Scientist: The target is the thiamine biosynthesis protein ThiS from Desulfosarcina: MVYLDDIAIAWQEGMTVADLLDDVAADYHYAVVKLDGRLVSRPHFASTPVTDGSRIVPLPMIAGG
The starting nanobody is: QVQLVESGGGLVQAGGSLRLSCAASGSIDSNNIMGWYRQAPGKQRELVAAITYRGSPFYADSVKGRFTISRDNAKNTVYLQMNSLKPGDTAVYYCNLYLLGPDGSEYYWGQGTQVTVSS

Folding the sequences together gives this model.
Amino acid sequence: MVYLDDIAIAWQEGMTVADLLDDVAADYHYAVVKLDGRLVSRPHFASTPVTDGSRIVPLPMIAGG
Amino acid sequence: QVQLVESGGGLVQAGGSLRLSCAASGSIDSNNIMGWYRQAPGKQRELVAAITYRGSPFYADSVKGRFTISRDNAKNTVYLQMNSLKPGDTAVYYCNLYLLGPDGSEYYWGQGTQVTVSS
Repeated sequence: MVYLDDIAIAWQEGMTVADLLDDVAADYHYAVVKLDGRLVSRPHFASTPVTDGSRIVPLPMIAGG
Repeated sequence: QVQLVESGGGLVQAGGSLRLSCAASGSIDSNNIMGWYRQAPGKQRELVAAITYRGSPFYADSVKGRFTISRDNAKNTVYLQMNSLKPGDTAVYYCNLYLLGPDGSEYYWGQGTQVTVSS
């Protein structure tokens, strides 16, 4: 499983950060997420795999307010 | 502001089935996860199942294969089909809504609906 904040969601082999955000936050364009304590920027979402047991926190958008 | 209203609980014999419903009122967008938690007397609240807006479900091991979560996004409603019920499933079941927003996330909880499984 994968944790989005404190919410458990299903993990699938090959899941990327982009896949997860498209599933749970499709209407928002987050610039950065925190993945297991490291920052991942939007240009790398599609190429960054999510491992089983990962914790992901989308960071608040700064430029829009 | 969002309100959650659960329904469908009740008394059922072991081996029976129930279907819970939870409707979210108010204006919400597609950036949410809905789920069900339960709490038995003297125990901590535990996750039962969760489902993403696109329909990706997650189940606790104790209910996997017996319970099915689904949602109707046009109605902002989540369902929990509970089959092969056991006395150990007796609890108050709470609907949960997790909203992702641009400036943070929010959690909403329903008032709860009682499920009682007699042996």

Colleague: All structures and outcomes here are computed, with binding judged from predicted interfaces rather than measured.

Scientist: Numbering sequentially along each chain, what does changing the nanobody's aspartate 103 to isoleucine do? In CDR3, it only grazes target Pro60.

Colleague: Predicted affinity is about the same. The isoleucine rests against target Ile62, a contact that apparently adds little, and the starting design remains our template.

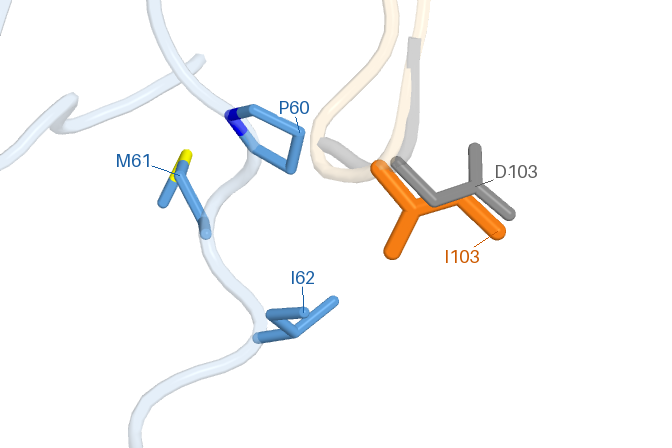
Aspartate 103 to isoleucine near target Pro60, Met61 and Ile62, with the old side chain gray, the new one orange and target residues blue. The close-ups each come from a single predicted structure, whose polar contacts are dashed; the text counts only contacts that most of the models share.

Scientist: What about threonine 52 to valine in CDR2? The threonine hydrogen-bonds to target Asp23 and lies against it and Val24.

Colleague: Predicted affinity falls sharply, and no reliable binding arrangement emerges. Valine is similar in shape but has no hydroxyl, so the bond to that aspartate probably matters greatly.

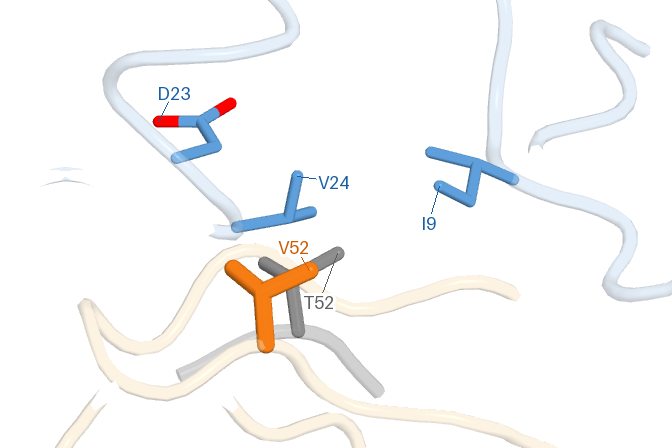
Threonine 52 to valine, with target Ile9, Asp23 and Val24.

Scientist: Suppose we pair aspartate 29 to glutamine in CDR1 with serine 105 to phenylalanine in CDR3. The originals hydrogen-bond to target Tyr28 and Asp5, respectively.

Colleague: The modelled interaction gets weaker, with the nanobody's placement uncertain. Phenylalanine cannot replace serine's hydrogen bond, though either change could be responsible.

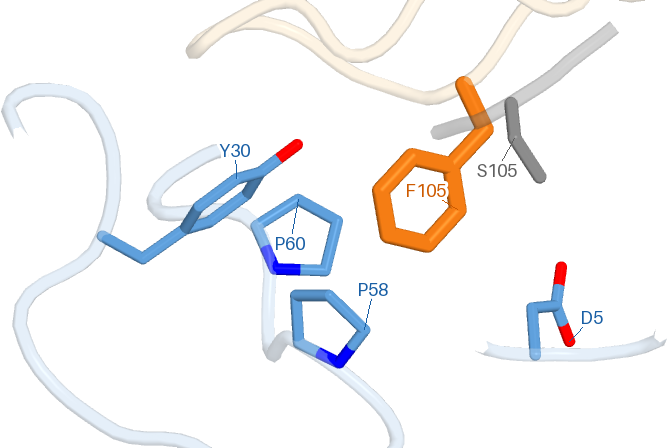
Serine 105 to phenylalanine, with target Asp5, Tyr30, Pro58 and Pro60.

Scientist: And asparagine 96 to tyrosine? That CDR3 residue hardly reaches target Ile7.

Colleague: Predicted affinity stays roughly level. The ring does lean on Ile7, but the nanobody already covers that residue, which may limit the benefit. The template is unchanged.

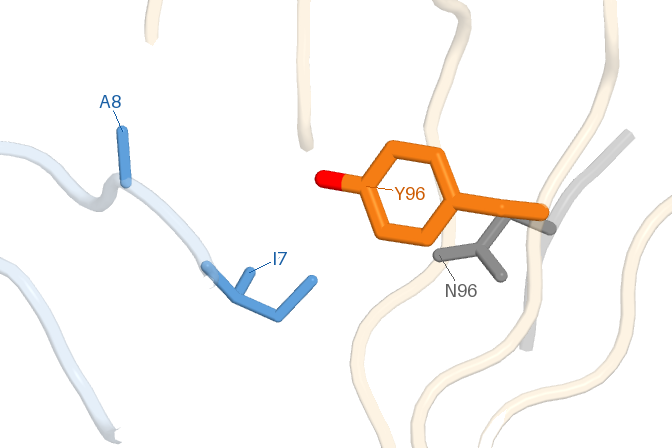
Asparagine 96 to tyrosine, with target Ile7 and Ala8.

Scientist: In CDR2, Ser56 hydrogen-bonds to target Asp23, while Phe58 lies across target Met1, Ala8, Ile9 and Ala10. What follows from serine 56 to threonine with phenylalanine 58 to asparagine?

Colleague: Predicted affinity rises, and this variant becomes the template. Thr56 keeps the Asp23 bond, while Asn58 still touches Met1 and Ile9 and bonds to Ala8's backbone. The nanobody's Asn32, Thr52 and Arg54 gain bonds to the target backbone at Asp23 and Val24, although CDR1 loses contacts with target Asp27 and Tyr28. Better backbone pairing may explain the gain, but neither change can be credited alone.

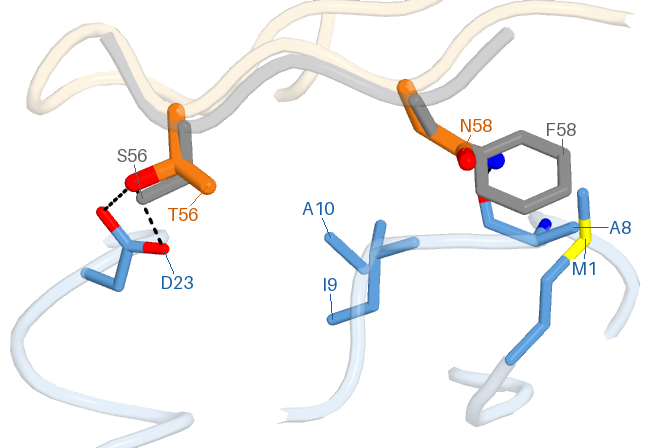
Phenylalanine 58 to asparagine and serine 56 to threonine, with target Met1, Ala8, Ile9, Ala10 and Asp23.

Scientist: How about asparagine 32 to serine plus tyrosine 98 to aspartate? Asn32 pairs backbones with target Val24. Tyr98, in CDR3, contacts target Leu4, Asp5 and Ile7 and hydrogen-bonds to Asp5.

Colleague: That is predicted to weaken binding greatly, leaving no dependable model of the complex. Losing the ring and putting a negative charge near Asp5 is a plausible cause, though the serine may contribute.

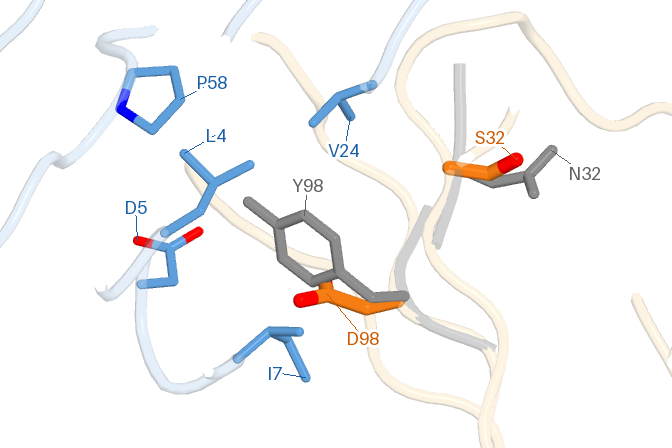
Tyrosine 98 to aspartate and asparagine 32 to serine, overlaid on the template's pose, with target Leu4, Asp5, Ile7, Val24 and Pro58.

Scientist: Leu100 in CDR3 sits against target Tyr30 and Pro58. What happens with leucine 100 to phenylalanine?

Colleague: Predicted affinity is lower. The ring reaches target Leu4, Val24, Ala25, Tyr28 and Tyr30, and CDR1 regains bonds to Asp27 and Tyr28. However, the recently gained backbone bonds at target Asp23 and Val24 disappear. The larger side chain may shift the nanobody away from that pairing.

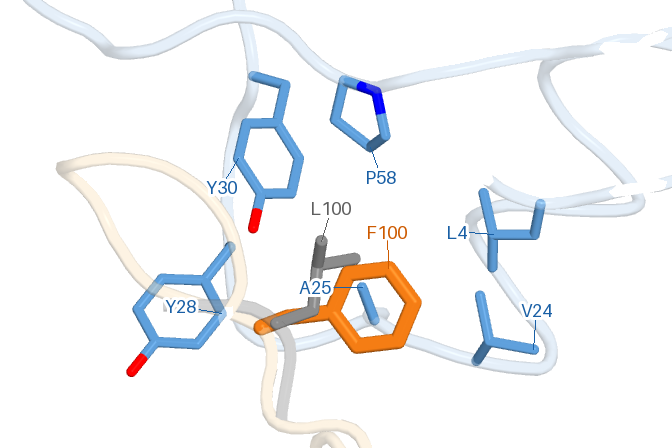
Leucine 100 to phenylalanine, with target Leu4, Val24, Ala25, Tyr28, Tyr30 and Pro58.

Scientist: And leucine 100 to tyrosine, together with serine 30 to proline? Ser30 in CDR1 has a backbone hydrogen bond with target Ala26.

Colleague: The modelled interaction gets much weaker, and the pose is unresolved. Another ring at 100 may fit poorly, and proline restricts the backbone and lacks an amide hydrogen, so both are suspects.

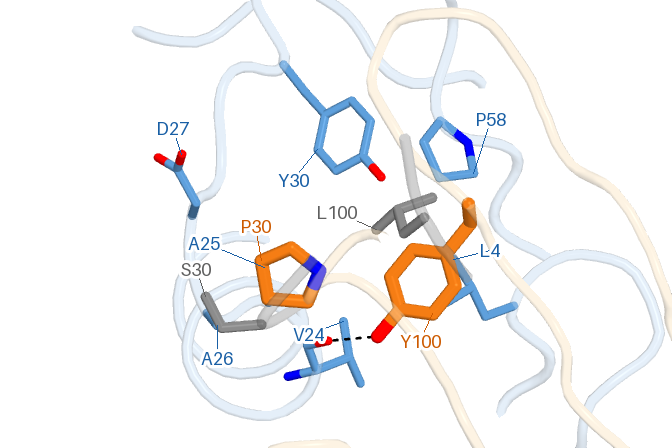
Leucine 100 to tyrosine and serine 30 to proline, with target Leu4, Val24 through Asp27, Tyr30 and Pro58.

Scientist: Consider tyrosine 98 to arginine, leucine 100 to lysine and glycine 104 to tryptophan. The first two hold the target patch from Leu4 to Ile7 and around Tyr30, while the glycine skims target Pro60.

Colleague: Predicted affinity falls steeply, without a trustworthy pose. Charged side chains probably suit those largely hydrophobic contacts badly, but the tryptophan's effect cannot be separated out.

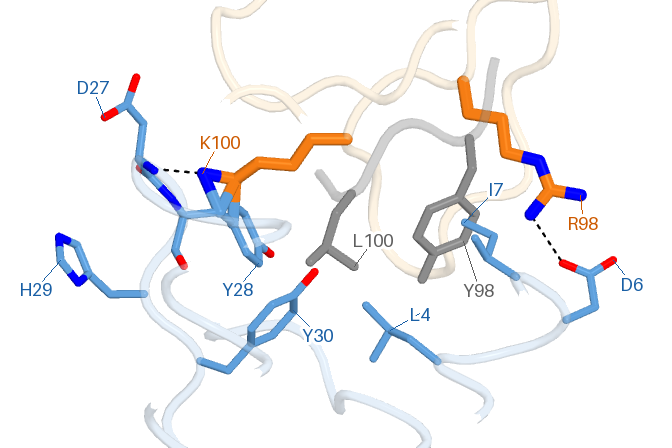
Tyrosine 98 to arginine and leucine 100 to lysine, with target residues including Leu4, Asp6, Ile7 and Tyr30.

Scientist: What of asparagine 31 to glycine? In CDR1, it touches target Ala25 and bonds to the backbone of Ala26 and Asp27.

Colleague: This is predicted to strengthen binding, so the glycine joins the template. It only brushes target Val24 through Ala26, but the nanobody's Arg54 gains a salt bridge to target Asp22, and Tyr107 meets target Asp6. Pro102 loses its backbone bond with target Met61. Removing the side chain perhaps lets neighbouring loops settle better.

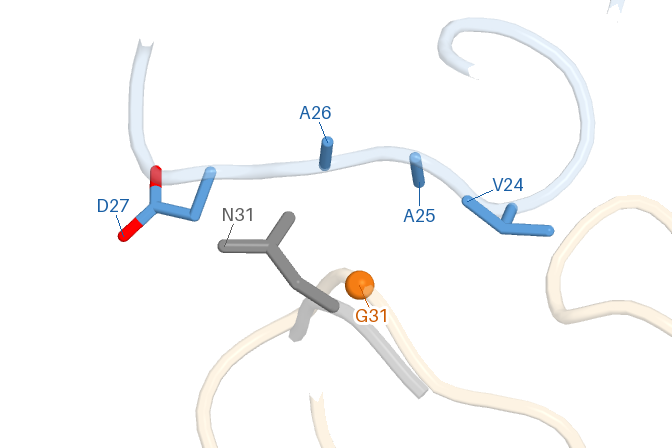
Asparagine 31 to glycine, with target Val24, Ala25, Ala26 and Asp27.

Scientist: What does glycine 104 to lysine do, given the glycine's marginal contact with target Pro60?

Colleague: Predicted affinity falls. The lysine is just as marginal, while Tyr98 loses target Leu4 and Leu100 loses target Tyr30 and Pro58. That suggests a shift in CDR3.

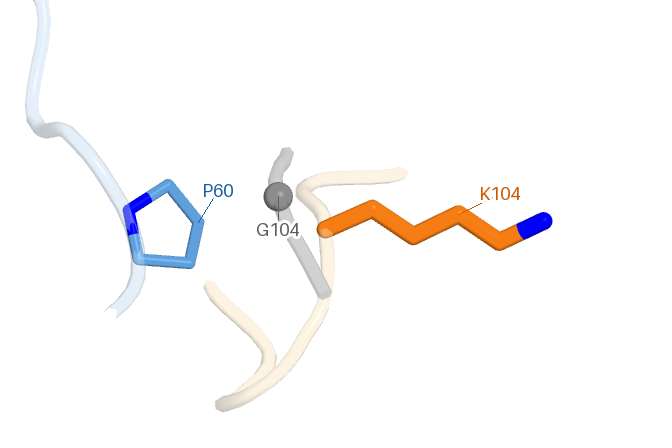
Glycine 104 to lysine beside target Pro60.

Scientist: Take glycine 31 to alanine, asparagine 32 to aspartate and tyrosine 107 to valine. Gly31 skims the target around Ala25, Asn32 pairs backbones with target Val24, and Tyr107 contacts target Asp6 and Ile7, bonding to Asp6's backbone.

Colleague: Together they are predicted to weaken binding. Ala31 and Val107 make no lasting contact, and Asp32 touches Val24 and Ala25 without the backbone bond. The nanobody's Tyr53 gains backbone bonds, but Arg54's salt bridge goes. The losses seem to outweigh the gains, with no single change isolated.

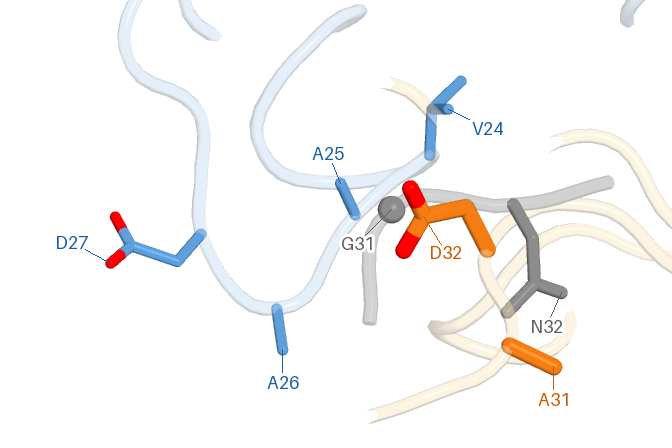
Asparagine 32 to aspartate and glycine 31 to alanine, with target Val24, Ala25, Ala26 and Asp27.

Scientist: What about proline 102 to valine, glycine 104 to lysine and serine 105 to lysine? Pro102 grazes target Pro60 and Met61, Gly104 grazes Pro60, and Ser105 hydrogen-bonds to target Asp5.

Colleague: Predicted affinity is higher, and all three enter the template. Lys105 forms a salt bridge with Asp5, lies against Pro60 and bonds to target Pro58's backbone. Val102 pairs backbones with Met61, and Tyr53 with target Asp23, though a few packing contacts elsewhere lapse. Lys104 still hardly touches the target and was unfavourable alone, so the gain probably involves the other two.

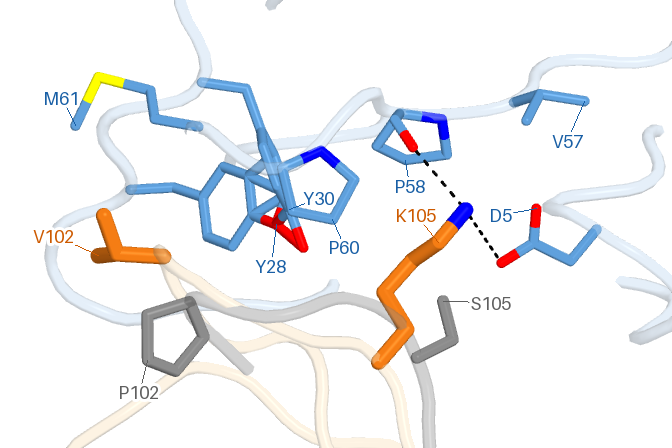
Serine 105 to lysine and proline 102 to valine, with target residues including Asp5, Pro58, Pro60 and Met61.

Scientist: Then glycine 31 to methionine, leucine 100 to isoleucine and lysine 105 to leucine? Gly31 brushes target Val24 and Ala25, Leu100 now rests on target Leu4 and Val24, and Lys105 has that salt bridge.

Colleague: The modelled interaction gets far weaker, and the docking becomes doubtful. Leucine cannot form the salt bridge, methionine may crowd CDR1, and isoleucine branches differently. Any of these could contribute.

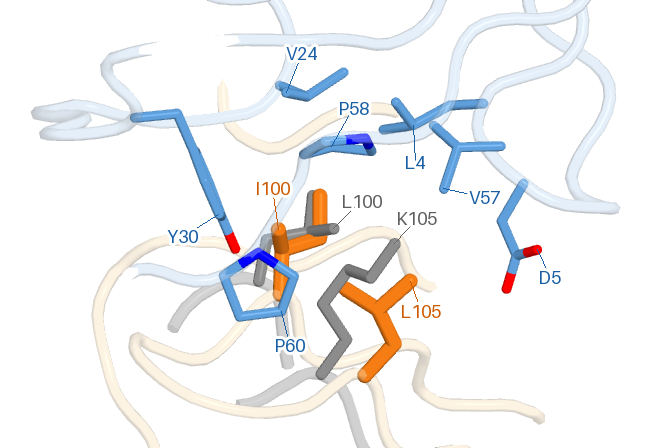
Leucine 100 to isoleucine and lysine 105 to leucine, with target residues including Leu4, Asp5, Val24 and Pro60.

Scientist: What if leucine 100 to isoleucine comes with arginine 54 to tyrosine? Arg54 bonds to the backbone of target Asp22, Asp23, Ala25 and Ala26 and lies against Asp23.

Colleague: Predicted affinity is much lower. Tyr54 touches Asp23 and Ala26 but keeps only the Asp23 backbone bond, while Ile100 trades target Val24 for Tyr30. Losing arginine's hydrogen bonds and positive charge beside an acidic helix is a likely cause, although isoleucine may share the blame.

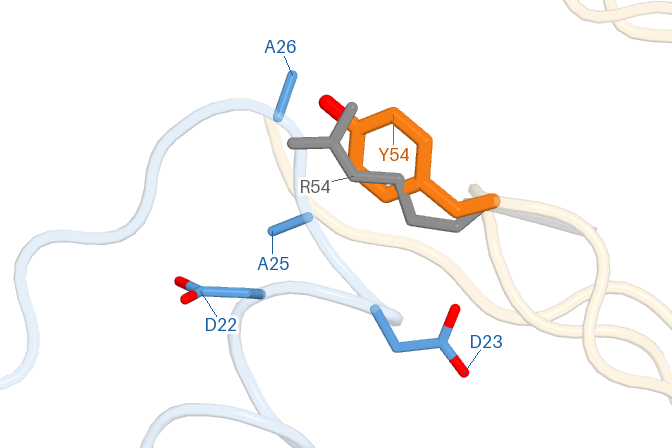
Arginine 54 to tyrosine, with target Asp22, Asp23, Ala25 and Ala26.

Scientist: And lysine 104 to tryptophan, where the lysine scarcely meets target Pro60?

Colleague: Predicted affinity falls a long way. Trp104's backbone bonds to target Tyr30, and Asn58 gains contact with target Ile9 and Ala10, but Tyr53 loses its backbone pairing with target Asp23 and Leu100 leaves target Leu4. These shifts do not clearly explain so large a drop.

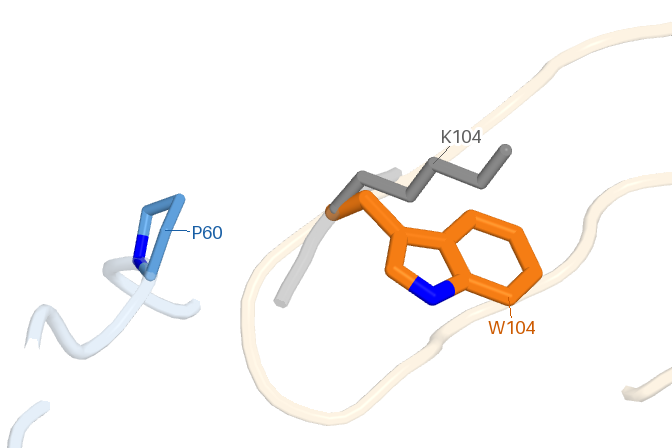
Lysine 104 to tryptophan beside target Pro60.

Scientist: Which design comes out best overall?

Colleague: The template carrying Gly31, Thr56, Asn58, Val102, Lys104 and Lys105. Its interface is confidently modelled, and its predicted affinity is far higher than at the start: QVQLVESGGGLVQAGGSLRLSCAASGSIDSGNIMGWYRQAPGKQRELVAAITYRGTPNYADSVKGRFTISRDNAKNTVYLQMNSLKPGDTAVYYCNLYLLGVDKKEYYWGQGTQVTVSS

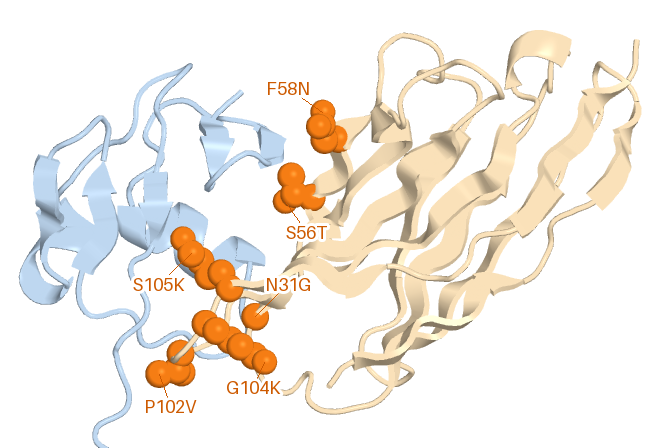
The final complex, with the target pale blue, the nanobody pale orange and side chains that differ from the start as orange spheres.

Scientist: So what does this target want from a binder?

Colleague: The predictions favor hydrogen-bond donors around the target's acidic helix, Asp22 to Val24. On the nanobody, that means hydroxyls at 52 and 56 and arginine at 54, supported by backbone pairing from 32 and 53 and by glycine at 31. Target Leu4, Ile7 and Val24 suit hydrophobic cover from Ile33, Tyr98, Leu100 and Tyr107. The best design also meets target Asp5 with Tyr98 and a positive Lys105, and bonds to the target backbone through Asn58 and Val102.

The predictions argue against removing the hydroxyl at 52 or placing bulky rings at 100 or 104. Less certainly, since these came in combinations, they disfavor charges at 98 or 100 and hydrophobic replacements at 54 or 105. Extra contacts alone do not reliably raise predicted affinity, especially when the backbone pairing around target Asp23 is lost.